# Designing a minibinder against a DUF1476 protein from Lichenibacterium

The target was a protein from Lichenibacterium containing DUF1476, a domain of unknown function; the sequence used may represent only one domain of it.

Target sequence: MTTFDDRERAFENLFAHDQDLAFRAQARRNRDIGLWAAGQLGQSGEAADLYASQVLMASVEKGGTEAVIAKVREDLARHGVAVSDHQIRHRMDEMLASAIDHVKHD

The site lay mostly on helices, along target residues 19–31 and 46–61, with some loop residues nearby. The binder was a 75-residue minibinder with three helices.

Starting design: SVEEDIRRVKELVREVKEVARLAAVNPNEEVKRKAQRLLFTLKKMYVKLYDSNPKLARVVSQAVGVVAMLLHKMQ

This is the structural model for those sequences.
Amino acid sequence: MTTFDDRERAFENLFAHDQDLAFRAQARRNRDIGLWAAGQLGQSGEAADLYASQVLMASVEKGGTEAVIAKVREDLARHGVAVSDHQIRHRMDEMLASAIDHVKHD
Amino acid sequence: SVEEDIRRVKELVREVKEVARLAAVNPNEEVKRKAQRLLFTLKKMYVKLYDSNPKLARVVSQAVGVVAMLLHKMQ
């Protein structure tokens, strides 16, 4: 009986290993780039937290990293801060490594 | 069906947005339980879609990450 056992085993592998941690790390990375961008926009405290939440929601609404990069670039450009998609992606990659470390040691 | 899955995911995304708003305003036990139930539903949806509709599954995975992070923060 391969189909039932294989499906259960696949389900367990997807959620028993680091799938939840990987998803959490991605969400943290998206929030962190939003906090960085908020700083570039001159925001702090609750305003920065609100902006970071908007960036995080962009990832959910539009399905990932490219939506985050586009929002951050456009918002920074509107504020007179010129940052390329490449620069934002590179910073997000560094933040992902940091986020993975963080969620693993929670 | 594909159409049904798309509709369901859009509904779940709306729930994620509402839970996030509630958690920011008043992270009480009711919000925590709502987030827990939502997380469970999202993970089941991800398993359903990851092979058959990878693009839609990617949306769900972002939602899982957000809700899991909110729950961790509300501990």

Every structure and outcome here was predicted by computation, and no binding was measured. Each trial made one or two swaps in the baseline, the best binder up to that point.

## The acidic and basic patches

In trial 1, K43Y with Q62N was predicted to decrease affinity. Binder K43, on helix 2, had formed a salt bridge with target D20, while binder Q62, on helix 3, had rested against target S59, V60 and G64. Tyrosine cannot supply lysine's charge, and asparagine has less reach than glutamine. The variant could not be placed reliably on the target, however, so neither explanation could be checked. The starting design remained the baseline.

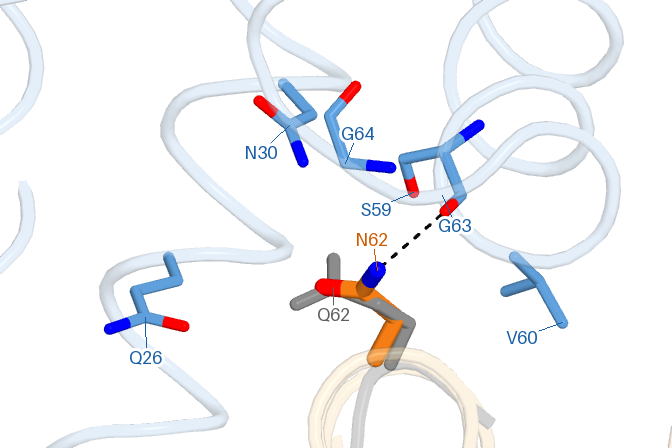
The Q62N swap near target S59, V60 and G64, with the old side chain in gray, the new one in orange and target residues in blue. Dashes in these pictures mark polar contacts in a single prediction; the description keeps to bonds found in a majority of the models.

In trial 2, the variant with K17R and M69E showed far better predicted recognition of the target. Binder M69, on helix 3, had lain against target A27, R28 and L56. Glutamate kept the A27 and R28 contacts and formed salt bridges with target R24, R28 and R31, placing a negative charge in a strongly positive patch. On helix 1, binder R17 preserved lysine's salt bridge to target E61 and also reached M57. The backbone of binder A20 gained a hydrogen bond to target S53. Charge pairing plausibly helped, though the credit could not be divided between the swaps. Both entered the baseline.

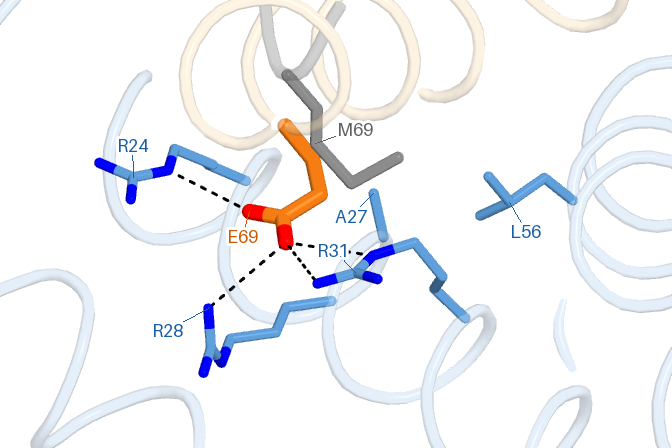
The M69E swap among target R24, A27, R28, R31 and L56.

## Around target F23, V60 and L50

The predicted verdict on trial 3, F40A with V64S, was strongly detrimental. Neither residue at binder position 40, on helix 2, touched the target consistently. On helix 3, binder S64 still met target F23 as valine had, but a small hydroxyl is a poorer partner for an aromatic ring. Binder V16 and R17 lost target M57, and the hydrogen bond to target S53 disappeared. Removing two hydrophobic side chains may also have loosened the binder's own core. The pair was discarded.

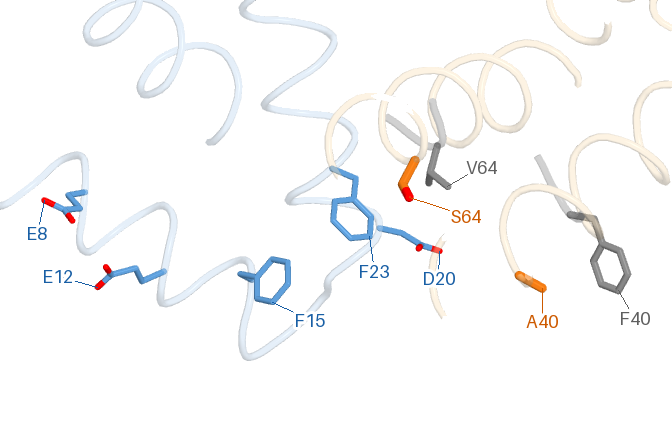
The V64S and F40A swaps, drawn with target E8, E12, F15, D20 and F23.

Against the baseline, Q62S in trial 4 sharply lowered predicted affinity. Serine still touched target V60, as glutamine had, but the binder shifted. Binder A20 lost its hydrogen bond to target S53, and binder A24 left target D49 and L50. The longer side chain on helix 3 may have helped to keep helix 1 seated, and glutamine was retained.

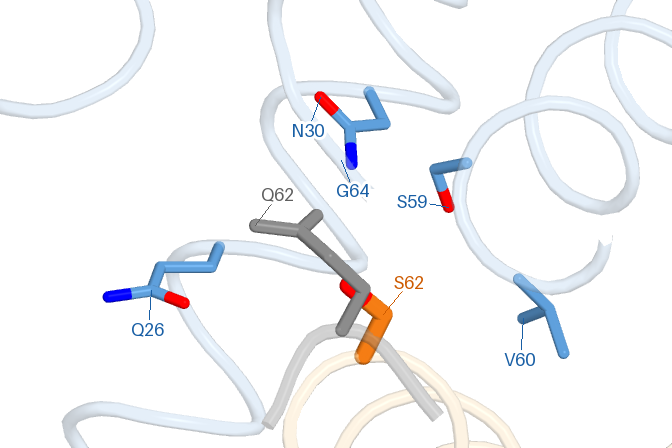
The Q62S swap beside target S59, V60 and G64.

V25P, in trial 5, was predicted to reduce affinity greatly. Binder V25, on helix 1, had nestled against target E46 and L50, whereas proline found no lasting partner. The neighbouring contacts of binder A20 and A24 went too. Proline lacks the backbone NH that a helix needs and probably distorted this stretch, so the baseline stood.

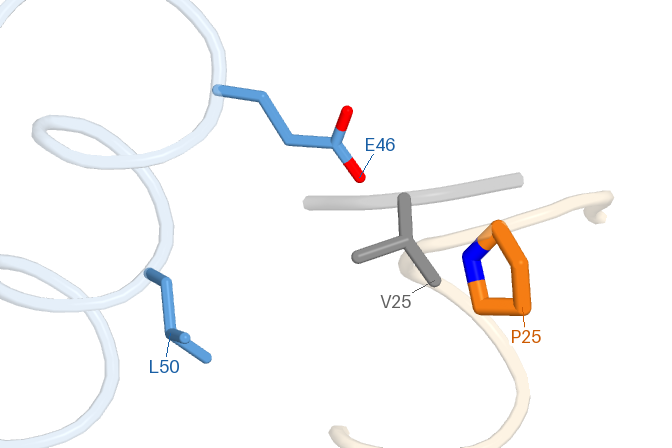
The V25P swap next to target E46 and L50.

With Q62E, in trial 6, affinity was expected to fall steeply. Glutamate kept the contact with target V60 and added a hydrogen bond to S59, yet helix 1 lost contacts with target E61, S53 and D49. Since glutamate and glutamine are nearly the same shape, the negative charge was the likely cause, perhaps because target E61 lay nearby. The swap was dropped despite its extra hydrogen bond.

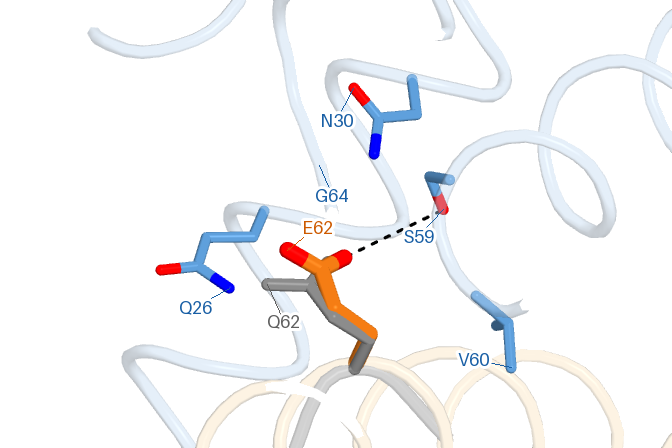
The Q62E swap with target S59, V60 and G64.

## Helix 1 and the neighbourhood of target M57

In trial 7, the variant with V13T and V16A had much poorer predicted recognition. Binder V13 had covered target V60 and E61, and binder V16 had met target M57. Threonine only grazed M57 and V60, and alanine made no persistent contact. The binder moved, and its E69 lost the salt bridge to target R31. The exposed methionine and valine of the target seemed to need more hydrophobic cover than this pair offered, and neither swap was kept.

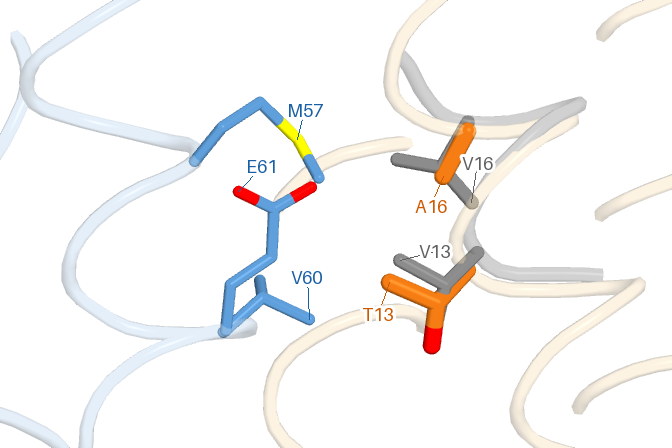
The V13T and V16A swaps facing target M57, V60 and E61.

The computed verdict on R17I, trial 8, was detrimental. Arginine had lain along target M57 and paired with E61. Isoleucine held neither contact, and the binder settled in a different orientation. A short, uncharged side chain apparently could not replace one that combined reach with a positive tip, so arginine stayed.

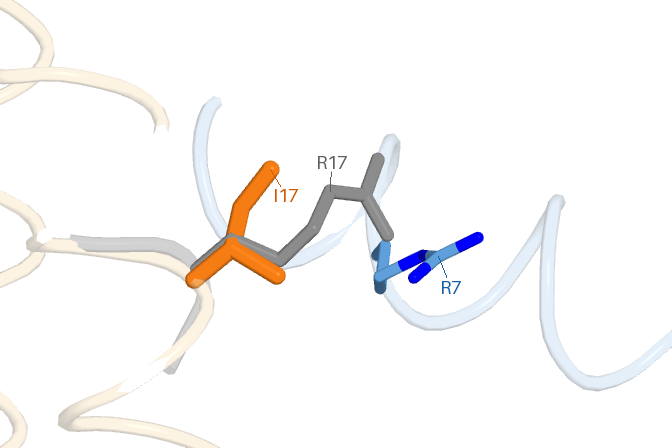
The R17I swap with target R7, the old binder overlaid on the new pose.

Relative to the baseline, V25R in trial 9 lowered predicted affinity. Arginine touched target E46 and L50 just as valine had, without forming a salt bridge to E46. The contacts did not explain the decline, although a compact hydrophobic residue may simply suit target L50 better. Valine was retained.

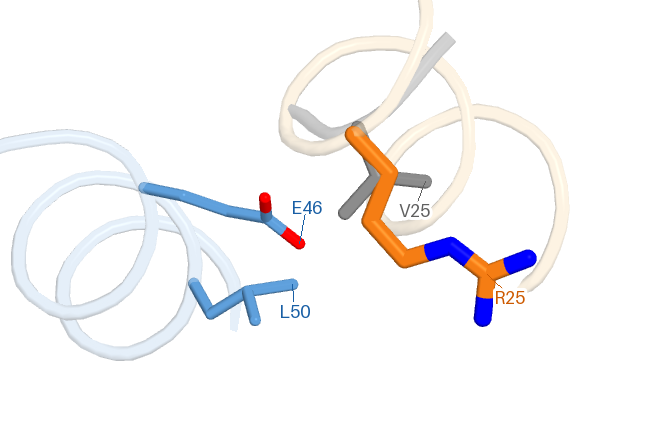
The V25R swap against target E46 and L50.

## Across the helical face

F40N with Q62W, in trial 10, was predicted to reduce affinity severely. Binder position 40 again had no regular target partner, and tryptophan lost glutamine's contact with target V60. Binder V13 and V25 also parted from target E61 and L50, respectively. The bulky ring may have fitted poorly, or asparagine may have weakened the binder's fold. The pair was set aside.

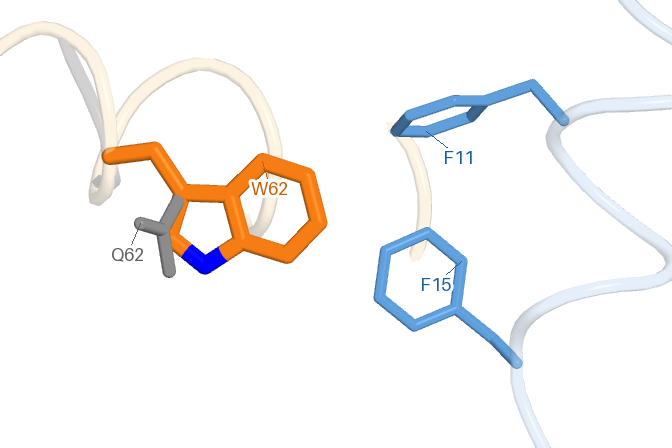
The Q62W swap with target F11 and F15, the old binder overlaid on the new pose.

With R17Q and F40P, in trial 11, affinity was expected to drop sharply. No dependable arrangement of the complex emerged, so the new contacts were unknown. Glutamine could not reproduce arginine's salt bridge to target E61, and proline risked breaking helix 2, where binder F40 had made no consistent target contact. The baseline was unchanged.

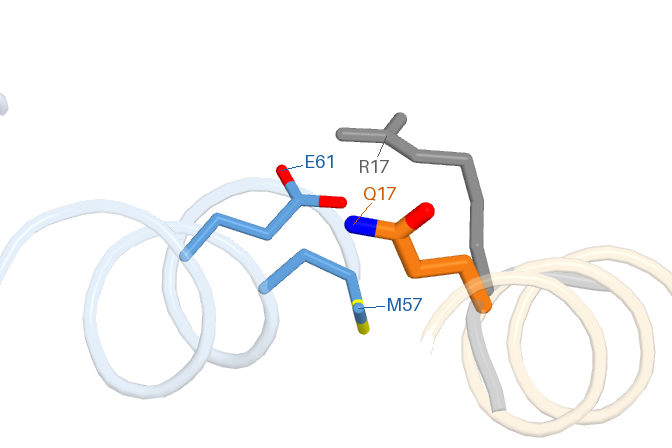
The R17Q swap near target M57 and E61, the variant overlaid on the earlier design's pose.

In trial 12, modelled recognition was far poorer with S61N and V66P, both on helix 3. Binder N61 met target F23 as serine had, and binder P66 added target A27 and V60 to valine's contact with L56. But the binder slid, giving up the salt bridge from its K43 to target D20 and the contacts of its V13 and R17 with target V60 and M57. A proline in mid-helix was the likelier culprit, though it was not tested alone. Both swaps were rejected.

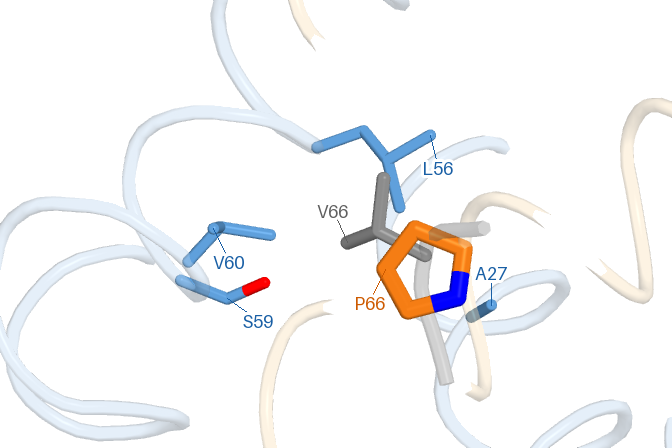
The V66P swap among target A27, L56, S59 and V60.

The predicted verdict on A20V, trial 13, was unfavorable. Binder A20, on helix 1, had touched target M57 while its backbone hydrogen-bonded to S53. Valine touched both residues but lost that bond, suggesting that its branches held the helices apart. Binder K73 also came close to the similarly charged target R31. Alanine stayed.

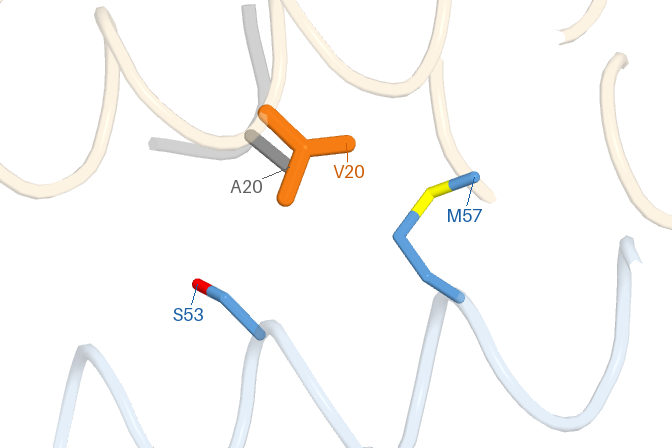
The A20V swap beside target S53 and M57.

## Helix 3 and its neighbours

Compared with the baseline, K73Y in trial 14 raised predicted affinity. Near the end of helix 3, lysine had formed a salt bridge with target D49 while lying against the positive R31. Tyrosine remained against R31 and hydrogen-bonded to both. A neutral, polar ring probably suited this spot between opposite charges, even though binder E69 lost its salt bridge to target R31. The swap was carried forward.

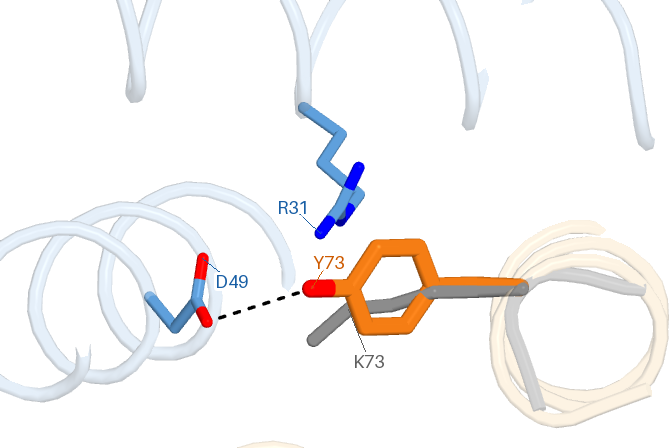
The K73Y swap with target R31 and D49.

Q62R with A68L, in trial 15, was predicted to enhance affinity. Where glutamine had touched only target V60, arginine also extended along the G63–G64 loop and hydrogen-bonded to the backbone of S59. Glycines leave the backbone accessible to such a long, flexible donor. Further along helix 3, binder L68 added target D20 to alanine's contact with R24. Either swap could have contributed, and both joined the baseline.

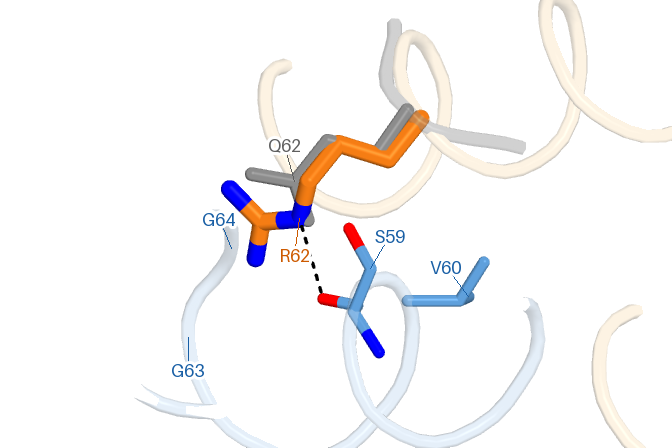
The Q62R swap along target S59, V60, G63 and G64.

With R17H, in trial 16, affinity was expected to decrease. Histidine kept arginine's contact with target M57 but lost the salt bridge to E61. Being shorter and mostly neutral, it supported the inference from isoleucine that this position needed a long, positive side chain. Arginine was kept.

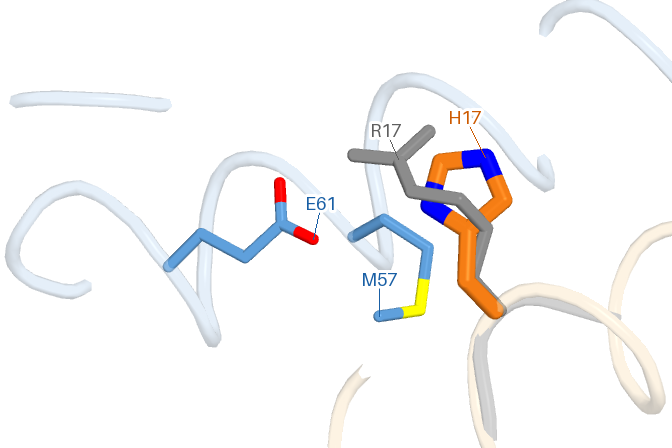
The R17H swap next to target M57 and E61.

In trial 17, the variant with V16M and S61V showed much poorer predicted recognition. Binder M16 reached target V60 as well as M57, but binder V13 lost V60. Likewise, binder V61 kept serine's contact with target F23, while binder Y46 and V64 lost that ring. Each larger residue may have crowded out its neighbours, and neither was adopted.

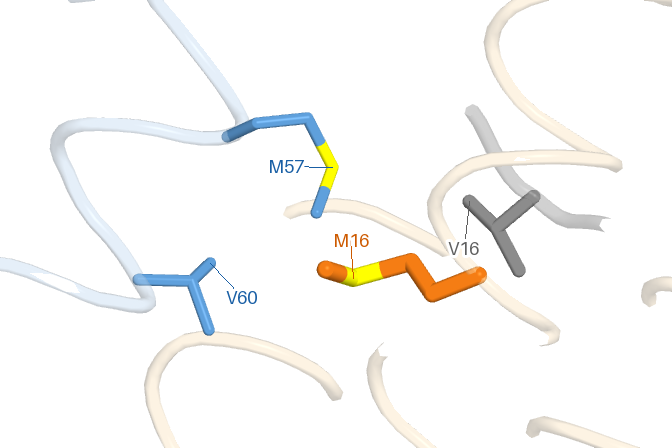
The V16M swap facing target M57 and V60.

The computed verdict on R62Y with A63R, trial 18, was strongly detrimental. Of arginine's partners, binder Y62 retained only target G64. Binder R63 lay against target V60, which alanine had merely brushed, and hydrogen-bonded to its backbone. Helix 1, meanwhile, lost contacts with target E61, M57 and S53. An arginine one position along apparently could not compensate, and the baseline stood.

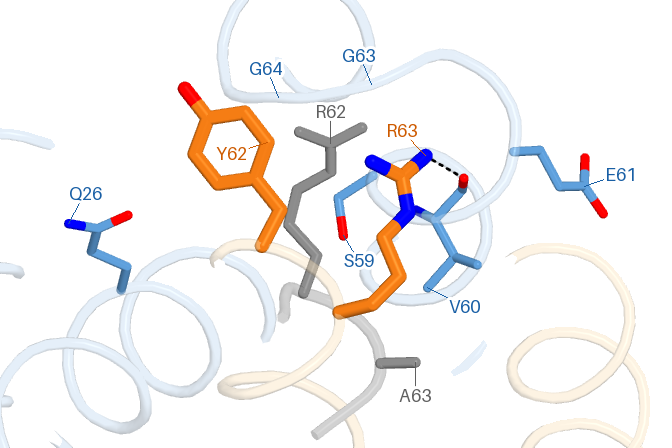
The R62Y and A63R swaps around target S59, V60, E61, G63 and G64.

## What the target wanted from a binder

The best design came from trial 15 and carried K17R, Q62R, A68L, M69E and K73Y. It was predicted to bind far better than the starting design, with a confidently modelled interface.

Final design: SVEEDIRRVKELVREVREVARLAAVNPNEEVKRKAQRLLFTLKKMYVKLYDSNPKLARVVSRAVGVVLELLHYMQ

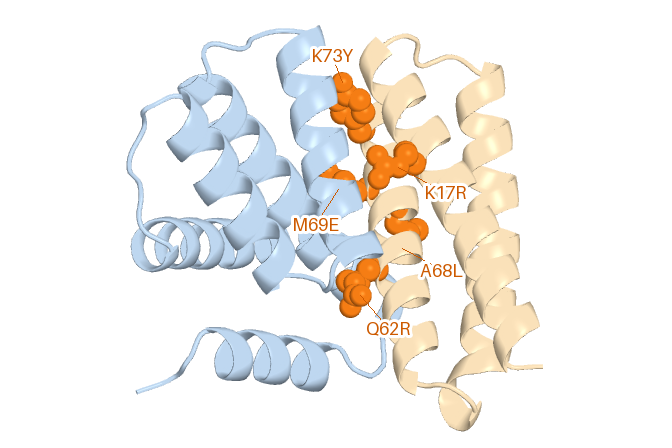
The whole final complex, with the target in pale blue, the binder in pale orange and the side chains that differ from the start as orange spheres.

On helix 1, the predictions favored a long, positive residue at binder position 17 for target E61, and valines at 13, 16 and 25 against target V60, M57 and L50. A small alanine at 20 allowed the backbone to reach target S53. On helix 2, binder K43 paired with target D20, and binder Y46 joined S61 and V64 of helix 3 around target F23.

On helix 3, the predictions favored glutamate at 69 for the target's arginine cluster, where the final model again included the salt bridge to R31, and tyrosine at 73 for target R31 and D49. They also favored arginine at 62, beside the target's glycine loop, together with leucine at 68. Binder V66 covered target L56, and binder H72 hydrogen-bonded to target R24.

The predictions disfavored helical prolines, uncharged residues at binder position 17, added bulk at 20, and short, acidic or aromatic residues at 62, although some of these appeared only in paired swaps. Every variant that replaced binder F40 also fared badly, always alongside another swap. A new local contact was seldom worth having when helix 1 lost its seat on the target.